Q: How can a small helical binder grip a surface that mixes greasy side chains with backbone groups needing hydrogen-bond partners?

A: It has to cover the former while satisfying the latter. Here the target is a lipocalin-like domain-containing protein from Flavobacteriales, and the site spans strands and loops. All structures and binding outcomes are computational estimates, and none has been measured.

Q: I have both sequences.

Target: MKNFFKKFRLFLLLVTVISFTNCEDSNEVVSSELTIQQKVALLEESQWLLKGFEDRVMHTFKDSKQFTYYGTNNVFEENPIPGALNFTIEGNLITIDYNFGNINSYELTFSCNNSIVEFSQNGAVVKTLYKRGSNFQQCL

Starting binder, an 85-residue minibinder and the current lead: MNELKKKIKEFIKKFFKEVIGGELKEEQKEAEEFIDEIFEKTGGKLSKLEYIKLLAKFMLSIKELEPYQQEISYYLKKFLKKVSQ

What does E66L/Q70R do?

A: Binder E66 touches target L50. Binder Q70, in helix 4, hydrogen-bonds to the target's T68 side chain and the backbone of T68, I81, P82 and G83. Predicted affinity falls sharply, and no reliable pose emerges. Glutamine's amide both donates and accepts hydrogen bonds, which arginine probably cannot reproduce.

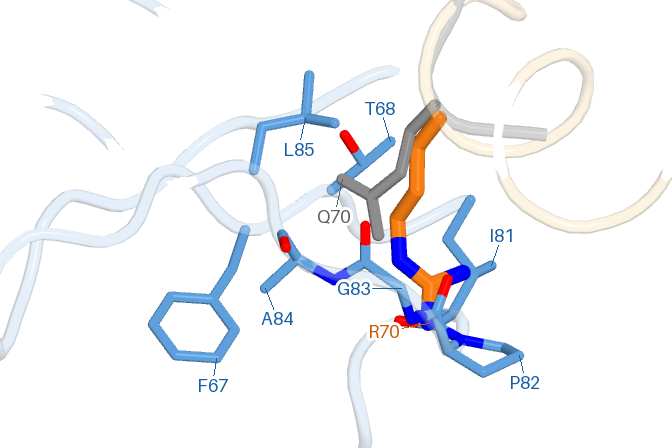
Q70R overlaid on the earlier pose near target T68 and I81 to L85, with the old side chain gray, the new orange and target residues blue. Each close-up shows one of several predicted models, with close polar atoms joined by dashes; the text follows the consensus of the predictions, so the two can differ.

Q: And I52L/K53W, in helix 3?

A: Both original residues rest against target F100. This candidate is expected to be a much weaker binder. W53 keeps that contact and hydrogen-bonds to F100's backbone, but L52 only grazes the ring. Looser packing may outweigh the added bond.

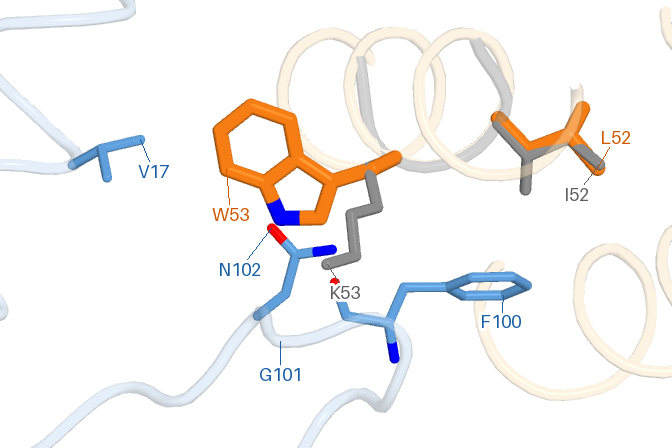
I52L/K53W near target F100, G101 and N102, with the old binder overlaid on the new pose.

Q: What about A56V/P67L/Q70S?

A: Binder A56 meets target F100, loop residue P67 contacts target F53 and bonds through backbone to target Y70, and Q70 holds its polar network. Predicted affinity drops steeply, leaving the pose uncertain. Serine may be too short to replace glutamine.

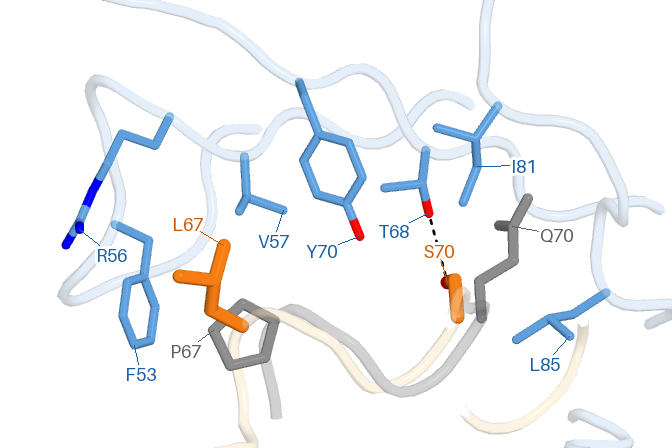
P67L and Q70S near target F53, T68, Y70 and I81.

Q: How does P67L/Y68L/Y74L fare?

A: Binder P67 lies against target F53, Y68 brushes target Y70, and Y74 covers target P82 and G83. A far weaker binder is expected, with no dependable placement. Losing proline's rigidity or tyrosine's flat face could be responsible.

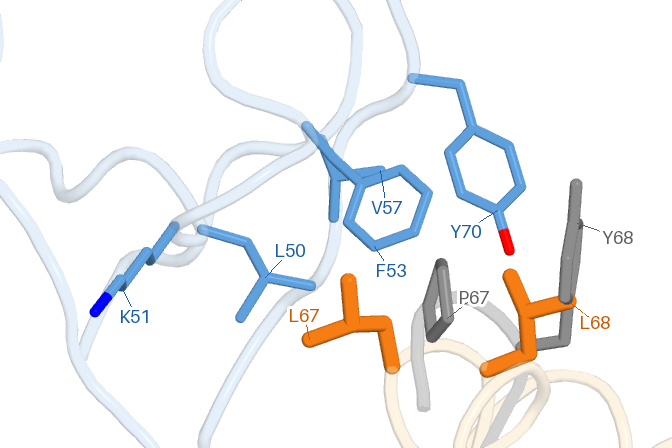
P67L/Y68L on the earlier pose, near target L50, F53 and Y70.

Q: Next is P67I/Q70Y/Y74H.

A: These replace the binder's contact with target F53, its buried amide, and its cover over target P82 and G83. Predicted affinity falls a long way, and the pose is unresolved. Tyrosine may be too bulky for glutamine's place.

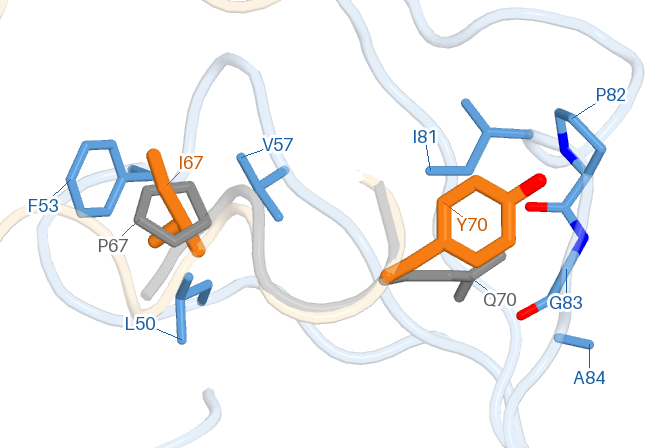
P67I and Q70Y on the earlier pose, near target F53 and I81 to A84.

Q: What happens with Q70K/S73V?

A: Alongside Q70's network, binder S73 hydrogen-bonds to target N99 and the backbone of target Y98. The candidate is expected to bind much more weakly and has no trustworthy pose. Valine lacks the hydroxyl and lysine only donates, so both polar attachments plausibly suffer.

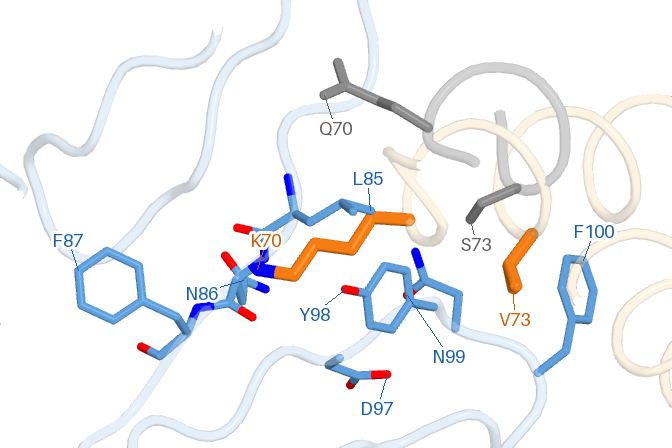
Q70K/S73V on the earlier pose, near target L85, Y98 and N99.

Q: And K53L/K77G?

A: Both lysines flank target F100, and K77 also reaches target N99. Predicted affinity falls markedly. L53 still meets F100, but G77 hardly does, and binder L49 loses its contact there. Glycine probably opens a gap and may destabilize helix 4.

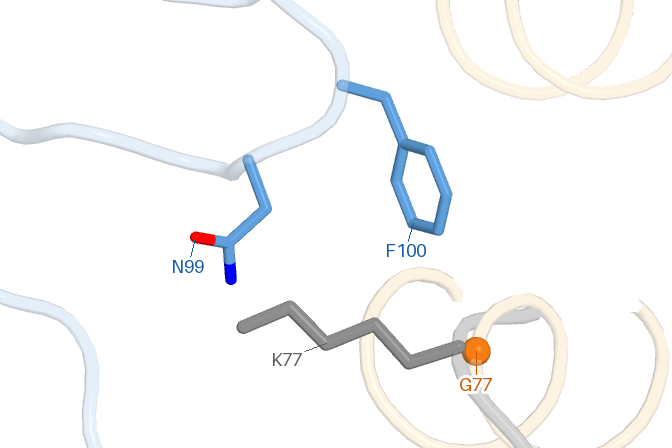
K77G beside target N99 and F100.

Q: What of K57E/Y68H/Q70K?

A: Binder K57 skims target N102 and Y68 skims target Y70, while Q70 is heavily engaged. This is expected to be a far weaker binder, without a credible pose. Losing the amide is the likeliest cause, though it is not isolated.

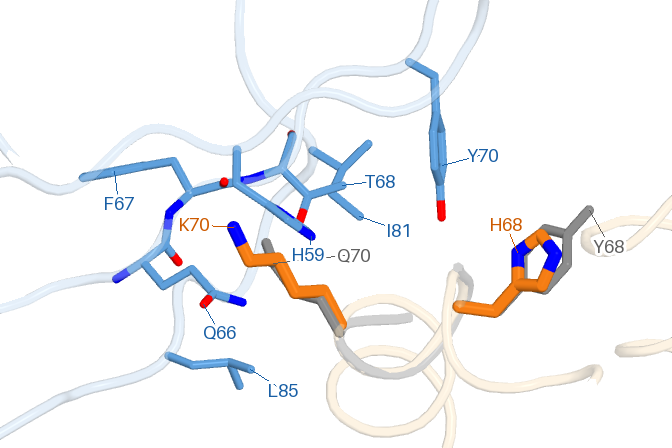
Y68H and Q70K on the earlier pose, near target T68, Y70 and I81.

Q: How about K57D/S73L/K77T?

A: Binder K57 lies near target N102, S73 bonds to target Y98 and N99, and K77 touches target N99 and F100. Predicted affinity plunges, and placement is uncertain. Leucine may crowd the serine's site while leaving its partners unsatisfied.

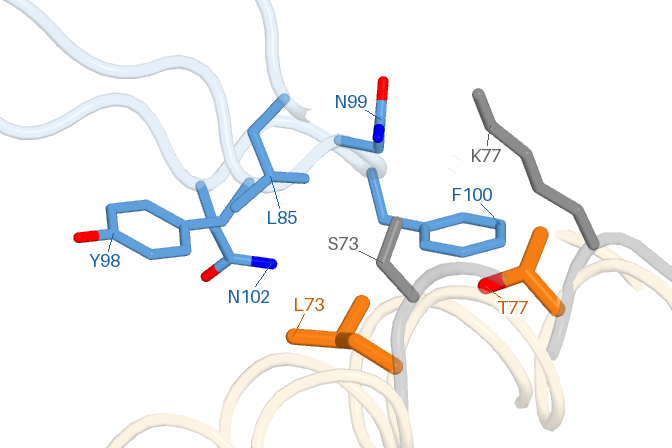
S73L and K77T on the earlier pose, near target Y98, N99 and F100.

Q: What does A56I/Y74Q give?

A: Binder A56 sits against target F100, and Y74 against target P82 and G83. The expectation is a much weaker binder, with no settled pose. Isoleucine could crowd F100, and glutamine offers the loop no ring.

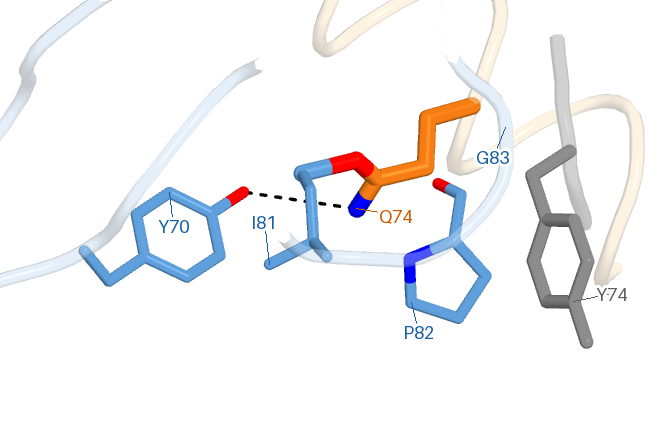
Y74Q near target Y70, I81, P82 and G83.

Q: And Y68K/Q70R/E71T?

A: Binder Y68 grazes target Y70, Q70 ties down target backbone, and E71 hydrogen-bonds to target Y70 and touches I81. Predicted affinity falls heavily, and no pose is convincing. Disrupted hydrogen bonding is a reasonable guess.

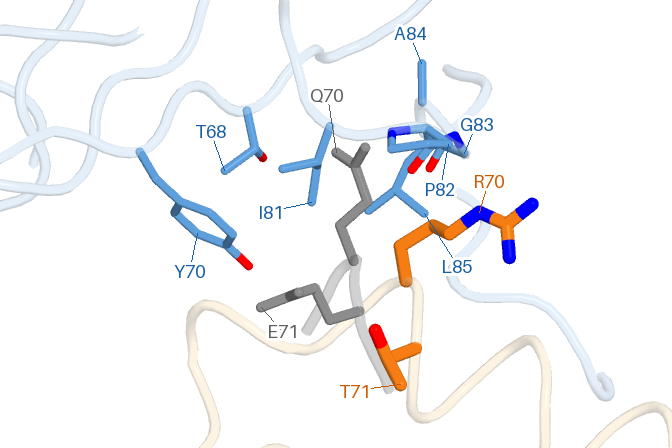
Q70R and E71T near target T68, Y70 and I81 to L85.

Q: Where does K57G/Q69W land?

A: Binder K57 just reaches target N102, and Q69 leans on target Y98. Predicted affinity falls. W69 contacts target L85 and Y98 and bonds to Y98's backbone, and Q70 gains packing against target P82. However, binder L49 leaves F100, and the backbone bonds from P67 to target Y70 and Q70 to target T68 disappear. The indole may nudge the binder out of position.

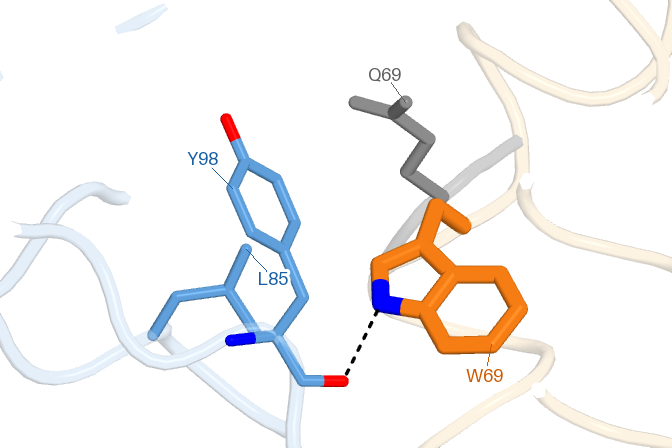
Q69W beside target L85 and Y98.

Q: What about P67F/Y74F/K77V?

A: The original residues meet target F53, the P82 loop, and N99 with F100, respectively. A much weaker binder is expected, and its pose is unreliable. Proline's loss may again matter, but the contacts cannot separate these mutations.

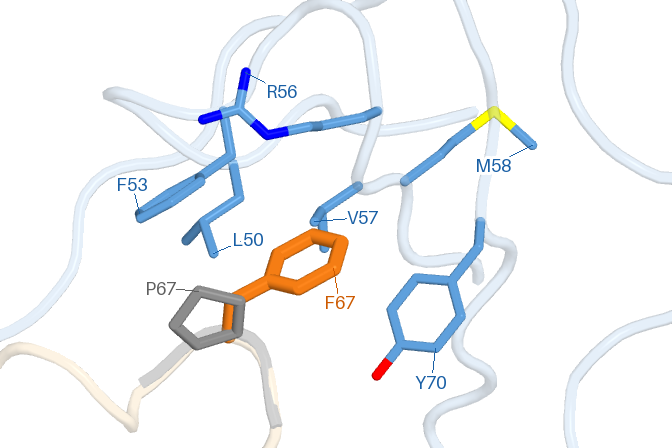
P67F on the earlier pose, near target L50, F53 and Y70.

Q: And G21K/L80Y?

A: Binder G21, in a loop, has no consistent target contact, and L80 in helix 4 only brushes target F100. Predicted affinity rises, making this the current lead. Y80 now presses against F100, while K21 makes no lasting contact. Added aromatic packing is the likelier explanation, although the mutations come together.

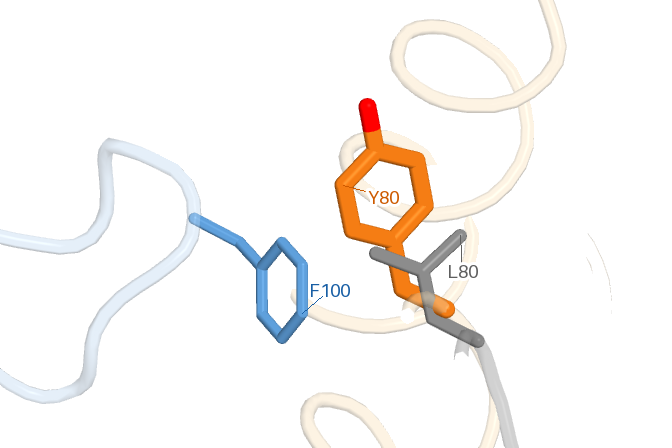
L80Y beside target F100.

Q: Building on that, what does Y74W/K77Q do?

A: Binder Y74 covers target P82 and G83, and K77 touches target N99 and F100. This candidate is expected to be a stronger binder and becomes the current lead. W74 covers the same residues, and Q77 keeps the F100 contact but not N99. These contacts do not explain the gain.

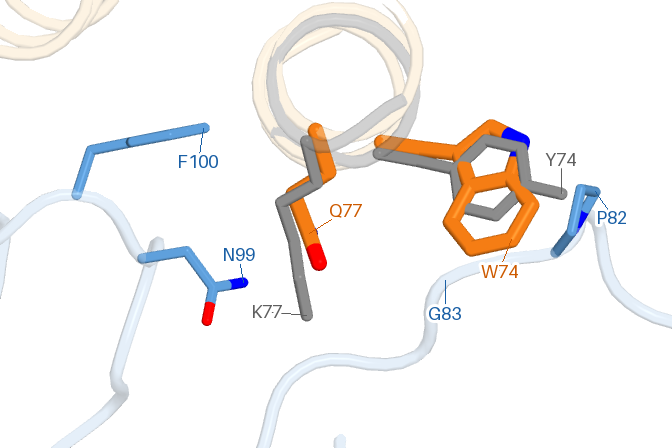
Y74W/K77Q near target P82, G83, N99 and F100.

Q: How does S73I/W74Y compare?

A: Binder S73 bonds to target Y98 and N99, and W74 lies over target P82 and G83. Predicted affinity falls sharply. I73 touches target Y98, N99 and F100 without hydrogen bonding, and Y74 reaches only P82. Binder E66 regains contact with target L50, but Q70 loses its bond to T68's backbone. Packing apparently substitutes poorly for the hydroxyl.

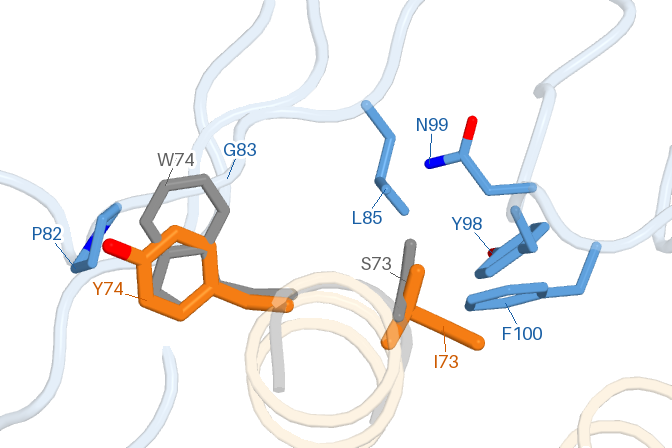
S73I/W74Y near target P82, G83, Y98, N99 and F100.

Q: And E27Q/E71D/W74Y?

A: Binder E27, in helix 2, has no stable target contact. E71 bonds to target Y70 and touches I81, and W74 covers target P82 and G83. Predicted affinity rises, so this becomes the current lead. Q27 stays uninvolved, D71 keeps Y70 but releases I81, and Y74 covers both loop residues. Binder E66 meets target L50, and Q70 adds packing against T68. The shorter acid may let the helix seat better. Since W74Y appears here too, S73I probably explains the preceding loss.

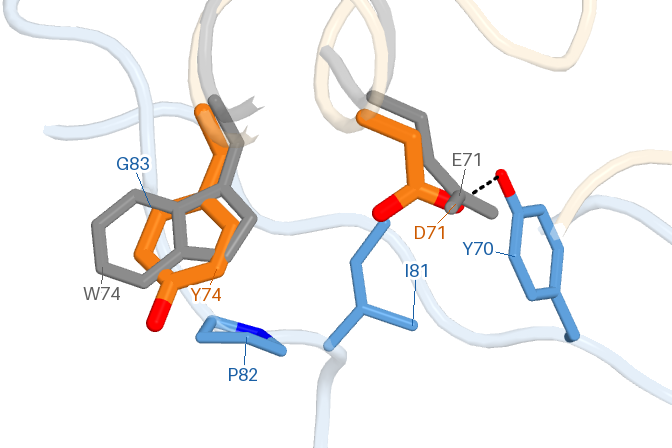
E71D and W74Y near target Y70, I81, P82 and G83.

Q: Which design is best overall?

A: That one, carrying G21K/E27Q/E71D/K77Q/L80Y. It is expected to be a far stronger binder than the start, and its interface is modelled with confidence.

Final binder: MNELKKKIKEFIKKFFKEVIKGELKEQQKEAEEFIDEIFEKTGGKLSKLEYIKLLAKFMLSIKELEPYQQDISYYLQKFYKKVSQ

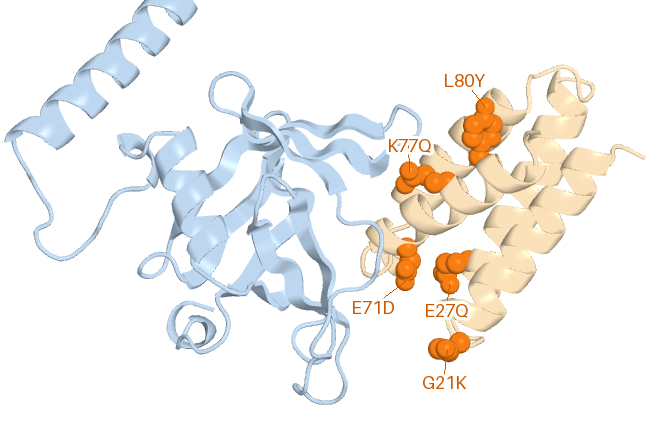
The final complex, with the target pale blue, the binder pale orange and side chains that differ from the start as orange spheres.

Q: What does this target want from a binder?

A: The predictions favor enclosing target F100 with binder L49, I52, K53, A56, L76, Q77 and Y80: a small residue at 56, longer chains around it and an aromatic ring at 80. They also favor glutamine at binder 70 for target T68 and the I81 to G83 backbone, and serine at 73 for target Y98 and N99. Proline at binder 67 suits target F53, an acid at 71 pairs with target Y70, and tyrosine or tryptophan at 74 covers target P82 and G83.

Although no mutation is tested alone, the predictions argue against replacing binder P67 or Q70, putting hydrophobic bulk at 56 or 73, shortening 77, or adding contacts at the expense of existing hydrogen bonds.